# Binding a GIY-YIG nuclease family protein: edits to an 86-residue minibinder

The target is a bacterial protein of the GIY-YIG nuclease family, a group of enzymes that cut DNA. The sequence used here may be just one domain of it.

Target sequence: MPSRPGTYALVFRAPRSRVVRVGRLGAVRIRAGWYAYVGSAFGPGGLAARIRHHLRRAGRPHWHLDYLGPAVRFSELWCSEDPRPREHLWASVLRHTDGCSIPARGFGASGCHCESHLLSFRHAPSIEHFRRRLREAARGHATVTRVRAAPPALGRSRRRPRRGR

The site combines a helix (Leu47 to Leu55), an edge strand (Thr145 to Ala150) and the loops around them. It is rich in arginine, with greasy patches at Leu47, Ala48, Phe74 and Val147. The binder is a minibinder whose strand 3 lies along the target's strand, while its helix 1 covers the target's helix.

Starting binder: QSPPLTLRVDDNKFTLSLAGSPTDIEVDIEDPAEGDPDSLYFIAHLAVLAFFAINSDDDDDDDDDDRIEELLELLERNPEKFQFYR

This is the structural model for those sequences.
């Protein structure tokens, strides 16, 4: 299993508003809408280990994001193998996107000067807009990959009858 | 007959399909000309992880772990499928 470092964003949707207790950060209001959580994984196991941890549903919470699991639905992964930790840059680029807000100051930002690494949006954030802004802010930044559910394939039959057979 | 995991490649995207799943996973690579086989293989691993976050029952992590390992073994046996198309 390859261990590669890099920076990532988890894009997810909160289908309804609720309040979630996030460790020592306390109560955080999660309004219905779209969210991006930015992190980096330059420790053991790299991107794959960190992302696998965030996407699992069971286990003891370790990061602020782990407390949000019941309230959110994962939608997209954005990732980069840029050799520099780009977490703060990504958070800054997303923060300056129109319609962005911060649901909780200091979320995921322990030990840095960022307002928050959890960002909120009315609509799903655009990977193309993010890539463009990122290249403007850091000319040498490595490529950014997006992983998401594919659009439904028209004309494909994926249903099978499940009657009392 | 379709294999358990199918890879389709088009321009800067590839799609992972798992037999019996209602949802495919799309991977959008910003610059496919810059890809190498090791990077693409690694990205496919991340796509498998994302697949279970989107498609699987969230209450059963142990079954997800077994399926993840099975799919990763399939990727290991078919590394040639992750060369970029020219």
């Amino acid at each position: 299993m390859p261990s590669r470092p890099g920076t990532y964003a988890l894009v997810f949707r909160a289908p309804r508003s609720r309040v979630v207790r996030v460790g020592r950060l306390g109560a955080v209001r999660i309004r219905a809408g779209w969210y991006a959580y930015v992190g980096s994984a330059f420790g053991p196991g790299g991107l794959a280990a960190r992302i696998r941890h965030h996407l699992r549903r069971a286990g003891r919470p370790h990061w602020h994001l782990d407390y949000l699991g019941p309230a959110v639905r994962f939608s997209e992964l954005w990732c980069s193998e840029d050799p520099r930790p780009r977490e703060h840059l990504w958070a800054s680029v997303l923060r300056h996107t129109d319609g962005c807000s911060i649901p909780a100051r200091g979320f995921g930002a322990s030990g840095c000067h960022c307002e928050s690494h959890l960002l909120s949006f009315r609509h799903a954030p655009s990977i193309e807009h993010f890539r463009r802004r990122l290249r403007e802010a850091a000319r040498g930044h490595a490529t950014v990959t997006r992983v998401r559910a594919a659009p439904p394939a028209l004309g494909r039959s994926r249903r099978r009858p499940r009657r009392g057979r | 007959q379709s294999p358990p995991l199918t890879l389709r490649v088009d321009d800067n995207k590839f799609t992972l399909s798992l037999a019996g799943s209602p949802t495919d996973i799309e991977v959008d690579i910003e610059d496919p000309a810059e890809g190498d086989p090791d990077s693409l293989y690694f990205i496919a691993h991340l796509a498998v992880l994302a697949f279970f976050a989107i498609n699987s029952d969230d209450d059963d992590d142990d079954d997800d772990d077994d399926r993840i390992e099975e799919l990763l073994e399939l990727l290991e046996r078919n590394p040639e499928k992750f060369q970029f198309y020219r």

Structures and binding outcomes alike are computed, the latter from how a structure prediction model scores the interface; none is measured. Each variant below is compared with the reference, meaning the best design so far.

## L49Y/F52V/A53N

True or false: L49Y/F52V/A53N would boost the binder's affinity for the target.

False; predicted affinity stays level, and the starting design remains the reference. All three edits sit in helix 1. Tyr49 keeps leucine's contacts with the target's Ala48 and Arg52, and residue 52 has no steady target contact either way. Asn53 gives up Leu55 and Phe74 for a faint touch on Arg57. Tyrosine probably suits position 49 because its ring can cover both a small residue and an arginine.

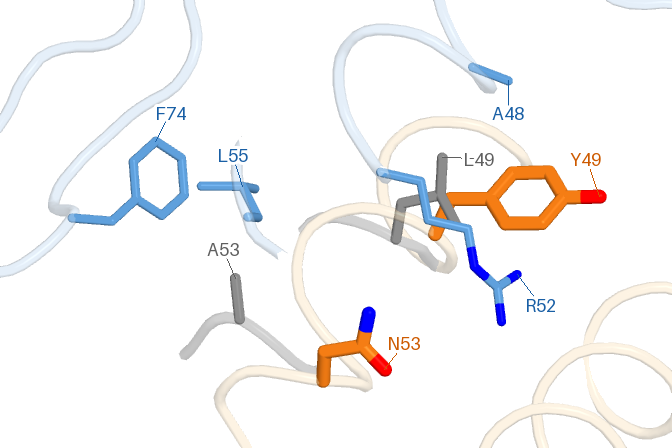
Close-up of L49Y and A53N near the target's Ala48, Arg52, Leu55 and Phe74, with the old side chains gray, the new ones orange and the target's residues blue. Here and below, any dashes link polar atoms that lie close in one sampled model; a bond that most other predictions lack is treated as absent in the text.

## E26L/A53F/D61E

If we introduced E26L/A53F/D61E, should we expect the binder to improve?

No, expect a decline; the reference is unchanged. In strand 3, Leu26 keeps the backbone pairing with the target's Arg148 but loses glutamate's salt bridge to it. In helix 1, Phe53 still reaches Leu55 and Phe74, and adds Leu10. Glu61, in helix 2, keeps a hydrogen bond to the backbone of Ala58 but not Arg57. Losing a negative charge beside an arginine is a likely cost, though the three edits can't be separated.

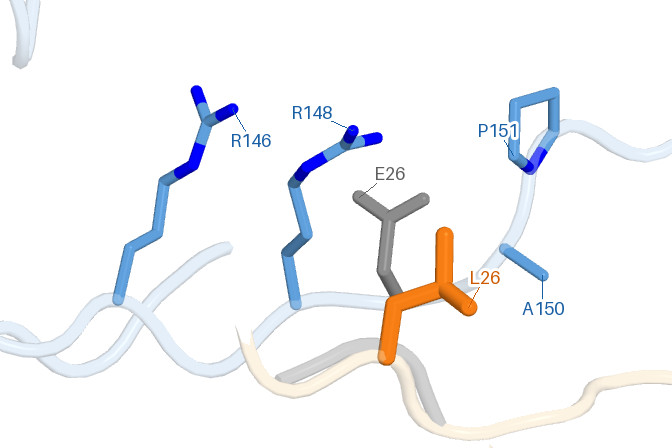
Close-up of E26L with the target's Arg146, Arg148, Ala150 and Pro151.

## D24S/D28Y/I54D

Would you keep the D24S/D28Y/I54D variant or drop it?

Drop it; predicted binding suffers badly, so the reference stands. In strand 3, Asp24 pairs with the target's Ala150 through its backbone and forms a salt bridge with Arg156; Ser24 has no steady contact. Asp28 bridges Arg131 and Arg146, whereas Tyr28 lies against Arg148 and Ala150 in a shifted pose. In helix 1, Asp54 keeps Ala149 but loses Phe74 and Arg148. The variant removes acids facing arginines and puts one in a greasy spot, which plausibly hurts twice.

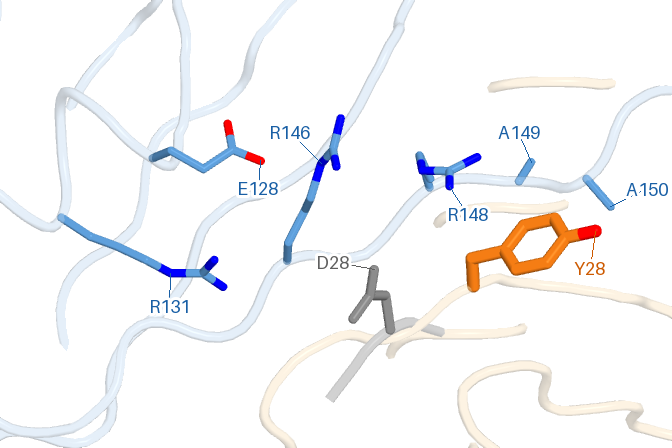
Close-up of D28Y with the target's Glu128, Arg131, Arg146, Arg148, Ala149 and Ala150.

## Y41F/F42E/E69D

If we make Y41F/F42E/E69D, do we lose affinity?

No, predicted affinity is kept, though with no gain the reference does not change. In helix 1, Phe41 settles on the target's Met1. Phe42 covers Pro2, Arg4, Leu47 and Glu81; Glu42 trades most of that for Ser3, including a hydrogen bond, while holding on to Arg4. In helix 2, Asp69 preserves the salt bridge with Arg52. A negative charge near Arg4 may offset the lost greasy contact.

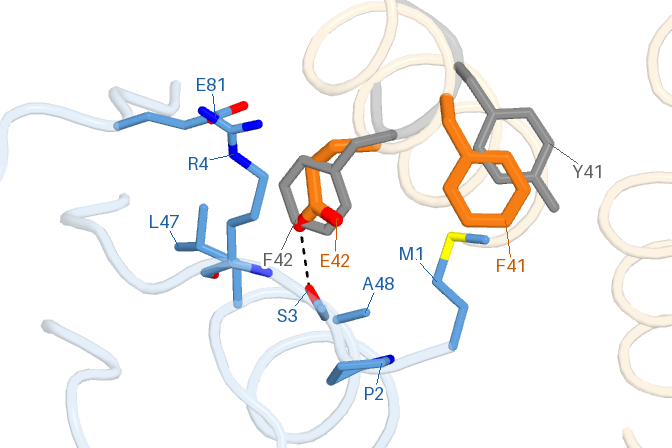
Close-up of Y41F and F42E with the target's Met1, Pro2, Ser3, Arg4, Leu47, Ala48 and Glu81.

## E30Q/D58S/L72I

Characterise the binding outcome of E30Q/D58S/L72I.

Unchanged binding, by prediction, and an unchanged reference. In the loop after strand 3, Gln30 keeps its contacts with the target's Arg131 and Thr143 and its hydrogen bond to the backbone of Val144, but not glutamate's salt bridge to Arg135. Ser58, in the loop between the helices, loses the salt bridge to Arg57. Ile72, in helix 2, still rests on Met1. A new salt bridge from the binder's Asp31 to Arg135 may compensate for the one lost at position 30.

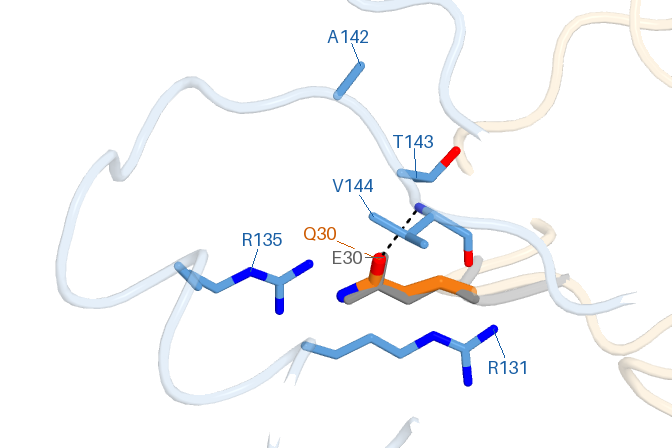
Close-up of E30Q with the target's Arg131, Arg135, Ala142, Thr143 and Val144.

## D28E/E30W/D65Y

Is the D28E/E30W/D65Y variant predicted to strengthen or weaken binding to the target?

Predicted to weaken it, and by a large margin; the reference holds. The model finds no reliable placement for this variant, so there are no new contacts to read. In the reference, Asp28 (strand 3) bridges Arg131 and Arg146, Glu30 (loop) bridges Arg135, and Asp65 (helix 2) bridges Arg52. D28E keeps its charge, while the other two edits swap an acid for an aromatic ring near arginines, so they are the likelier culprits.

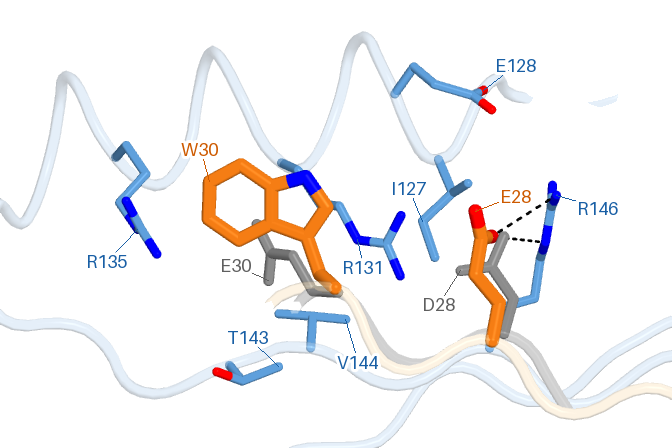
Close-up of D28E and E30W with the target's Ile127, Glu128, Arg131, Arg135, Thr143, Val144 and Arg146.

## S21G/E30P/L46Y

True or false: S21G/E30P/L46Y would boost the binder's affinity for the target.

False; predicted affinity goes down, and the reference stays put. Gly21, in a loop, loses the backbone hydrogen bond to the target's Arg158. Pro30 drops everything Glu30 holds: Arg131, Thr143, Arg135 and Val144. Tyr46, in helix 1, gains contacts with Leu47 and Cys79 and a hydrogen bond to Glu81. The pose also shifts. Those gains evidently don't cover the losses, of which the missing charge at position 30 is probably one.

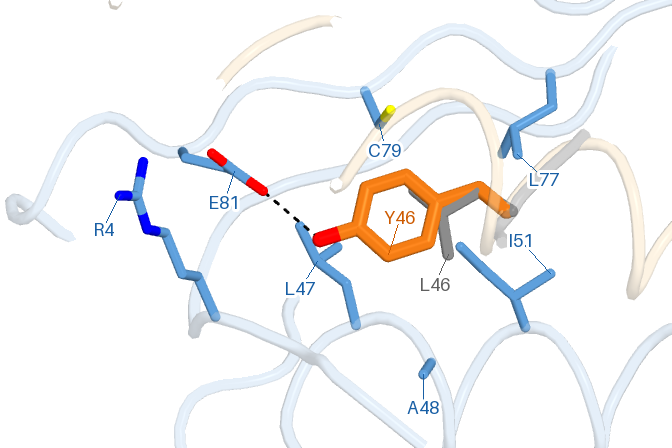
Close-up of L46Y with the target's Arg4, Leu47, Ala48, Ile51, Leu77, Cys79 and Glu81.

## I25D/V27D/A47Y

If we introduced I25D/V27D/A47Y, should we expect the binder to improve?

No, expect a steep decline in predicted binding; the reference remains. Once more the model cannot place the variant with confidence. In the reference, Val27 in strand 3 sits against the target's Val147, Ile25 lightly touches the same strand, and Ala47 in helix 1 just reaches Val147. Two charged side chains and one bulky one in this greasy layer are a plausible cause, but the share of each is unknown.

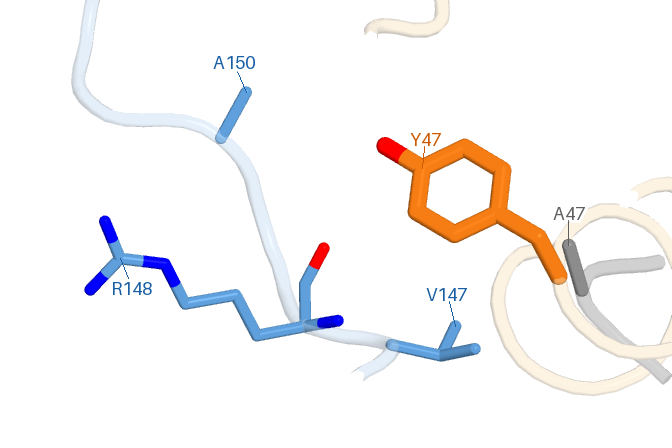
Close-up of A47Y, with the variant laid onto the earlier design's pose, and the target's Val147, Arg148 and Ala150.

## E26K/D28L/L49S

Would you keep the E26K/D28L/L49S variant or drop it?

Drop it; binding is predicted to suffer, and the reference carries on. In strand 3, Lys26 loses the salt bridge to the target's Arg148, and Leu28 loses those to Arg131 and Arg146. The pose shifts, so position 26 now pairs with Ala150 and position 28 with Arg148. In helix 1, Ser49 keeps Arg52 but not Ala48. Replacing acids with a positive and a neutral residue beside arginines likely explains part of the fall.

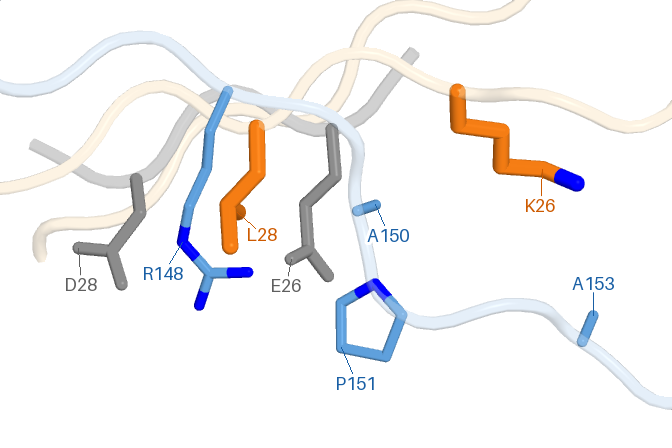
Close-up of E26K and D28L, with the old binder laid onto the new pose, and the target's Arg148, Ala150, Pro151 and Ala153.

## D28E/E34K/I54V

If we make D28E/E34K/I54V, do we lose affinity?

No, we gain it, by prediction, and all three edits pass into the reference. Glu28 in strand 3 keeps the salt bridges to the target's Arg131 and Arg146 and the backbone pairing with Arg146, though not the backbone bond to Arg131. Lys34, in a loop, grazes Thr143. Val54 in helix 1 keeps Phe74 but loses Arg148 and Ala149. Elsewhere, the binder's Asp36 now bridges Arg4. The contacts don't show which edit helps.

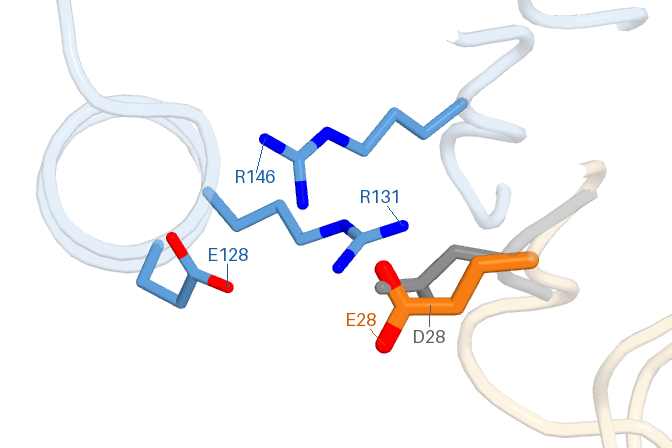
Close-up of D28E with the target's Glu128, Arg131 and Arg146.

## D24F/I29M/F42Y

Characterise the binding outcome of D24F/I29M/F42Y.

Impaired binding is expected, so the reference keeps Asp24, Ile29 and Phe42. Phe24 in strand 3 retains the backbone pairing with the target's Ala150 but leaves Pro152. Met29, in the loop beyond, touches Arg131 and Thr145 only lightly. Tyr42 in helix 1 gains hydrogen bonds to the backbone of Arg4, Leu47 and Ala48, yet loses Glu81. Since contacts are gained as well as lost, they don't explain the drop.

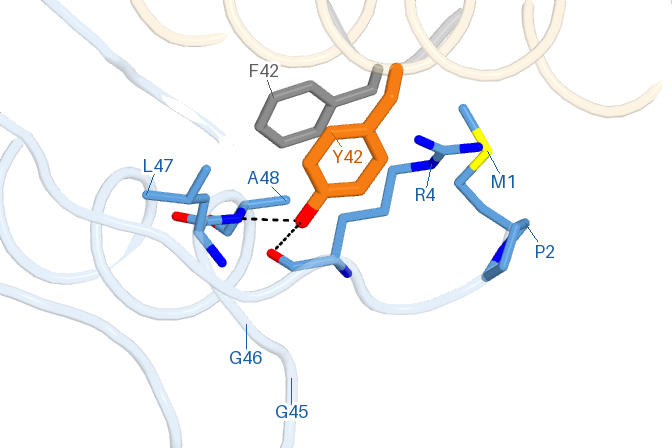
Close-up of F42Y with the target's Met1, Pro2, Arg4, Gly45, Gly46, Leu47 and Ala48.

## K34R/A47W/L49M

Is the K34R/A47W/L49M variant predicted to strengthen or weaken binding to the target?

Predicted to weaken it severely; the reference is retained. Arg34, in its loop, gains Thr143 and a hydrogen bond to the backbone of His141, but sits near the target's like-charged Arg135. In helix 1, Met49 covers both Ala48 and Arg52, and Trp47 touches Val147 no more than alanine does. These contacts don't account for so large a fall. The sheer size of tryptophan at position 47 is one possible reason.

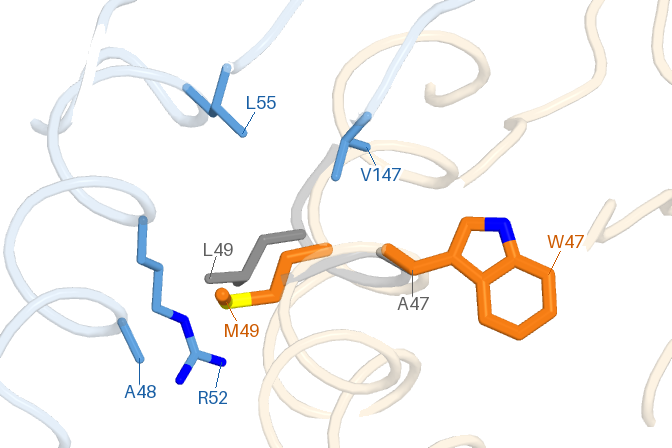
Close-up of A47W and L49M with the target's Ala48, Arg52, Leu55 and Val147.

## V27R/A50L/A53H

True or false: V27R/A50L/A53H would boost the binder's affinity for the target.

False; predicted affinity goes down sharply, leaving the reference in place. The model again offers no trustworthy pose. In the reference, Val27 in strand 3 meets the target's Val147, while two small helix 1 residues, Ala50 and Ala53, meet Phe74 and Leu55. A charged arginine against a valine is an unpromising match, and larger side chains at 50 and 53 may crowd the helix, but the variant can't say which matters most.

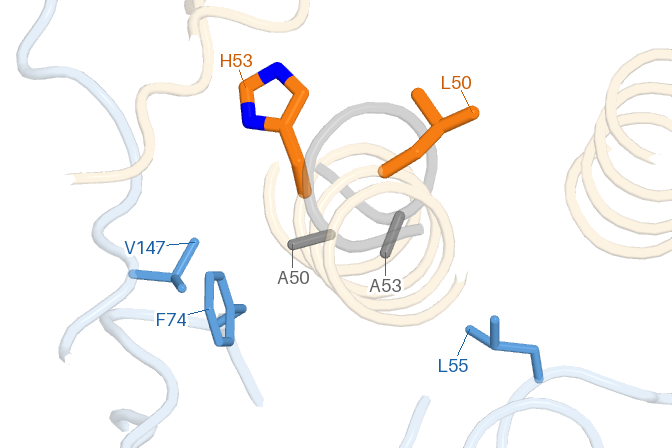
Close-up of A50L and A53H with the target's Leu55, Phe74 and Val147.

## E30Q/K34Y/H45F

If we introduced E30Q/K34Y/H45F, should we expect the binder to improve?

No, expect a decline in predicted binding; the reference survives. Gln30 holds on to the target's Arg131, with a hydrogen bond, but loses the salt bridges to Arg131 and Arg135 and the contacts with Thr143 and Val144. Tyr34, also in a loop, gains a hydrogen bond to Glu81, and Phe45 in helix 1 covers Met1 and Ala48. Lost charge pairing at position 30 probably contributes, although E30Q came at no predicted cost in its earlier combination.

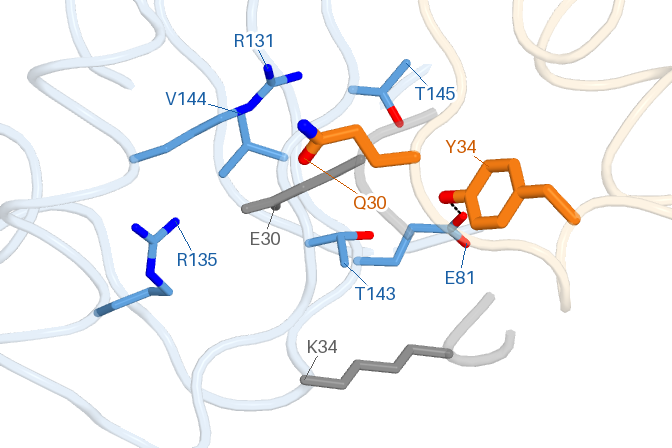
Close-up of E30Q and K34Y with the target's Glu81, Arg131, Arg135, Thr143, Val144 and Thr145.

## E26D/E30W/F42A

Would you keep the E26D/E30W/F42A variant or drop it?

Drop it; binding is predicted to suffer heavily, and the reference stays. Asp26 in strand 3 keeps both the backbone pairing and the salt bridge with the target's Arg148. Trp30 still leans on Arg131 and Arg135 but has no salt bridge to either, nor the bond to Val144. Ala42 in helix 1 only grazes Arg4, where phenylalanine also covers Leu47, Ala48 and Glu81. Lost charge at 30 and lost bulk at 42 both plausibly count.

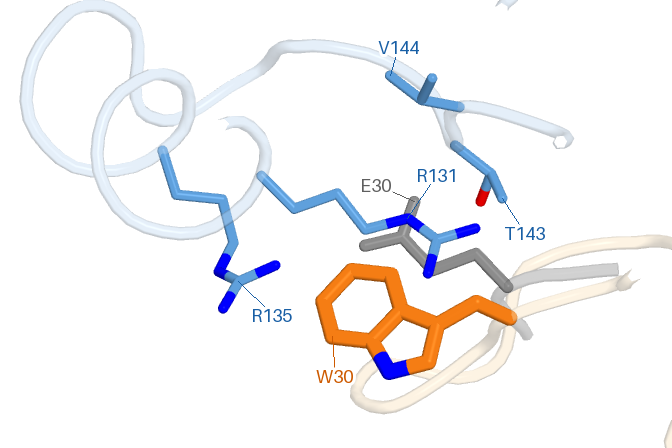
Close-up of E30W with the target's Arg131, Arg135, Thr143 and Val144.

## F42L/L49Y/F52V

If we make F42L/L49Y/F52V, do we lose affinity?

No, a gain is predicted, and the three helix 1 edits join the reference. Leu42 keeps the target's Arg4, Leu47, Ala48 and Glu81 and adds Pro2. Tyr49 keeps Arg52 and adds Ala48, while residue 52 still has no steady contact. Nearby, the binder's Tyr41 and His45 also reach Pro2. A flexible, greasy leucine may fit this patch well, but the edits arrive together, so the credit is shared.

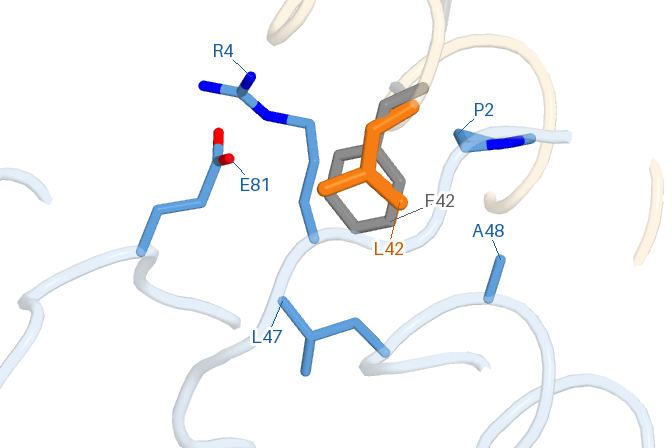
Close-up of F42L with the target's Pro2, Arg4, Leu47, Ala48 and Glu81.

## The final design

This last reference is the best design overall, with a large predicted gain over the start. It carries D28E/E34K/I54V and F42L/L49Y/F52V.

Final binder: QSPPLTLRVDDNKFTLSLAGSPTDIEVEIEDPAKGDPDSLYLIAHLAVYAFVAVNSDDDDDDDDDDRIEELLELLERNPEKFQFYR

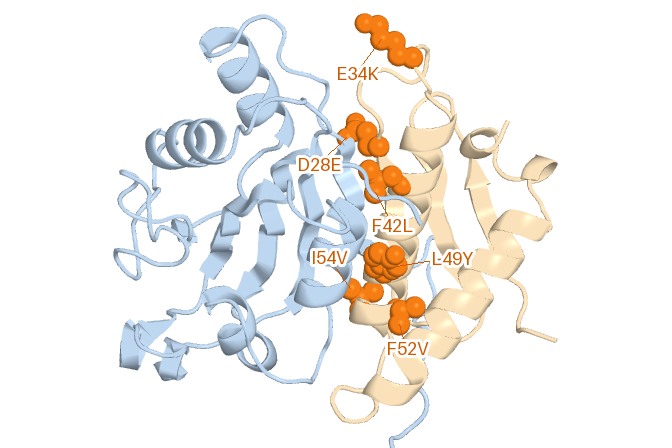
The whole final complex, with the target pale blue, the binder pale orange and the side chains that differ from the start shown as orange spheres.

## What this target wants from a binder

The predictions favor acids facing the target's arginines. In strand 3, Glu26 pairs with Arg148, and position 28 wants an acid near Arg131; leucine, lysine or tyrosine at these positions appears only in weaker variants. Glu30 looks valuable beside Arg131 and Arg135. Glutamine there is level once and worse once, proline appears in a worse variant, and tryptophan in two far worse ones. In helix 2, Asp65 and Glu69 hold Arg52, and aspartate at 69 is tolerated.

Between the charges, the predictions favor greasy side chains of the right size. Val27 meets Val147, and both charged replacements fall in failing variants. Position 42 covers Leu47 and its neighbors: leucine belongs to the best design, glutamate is level, and tyrosine and alanine accompany losses. Tyrosine at 49, over Ala48 and Arg52, is level in one combination and part of a gain in another. Helix 1 seems to want small residues at 47 and 50, since larger ones appear only in far worse variants. Position 53 is less clear, as asparagine is tolerated there.

What to avoid, then, is neutral or positive side chains where acids meet arginines, charge against Val147, and bulk where helix 1 runs close to the target. Most of these edits were tested in groups, so each lesson is a well-supported suspicion rather than an isolated effect.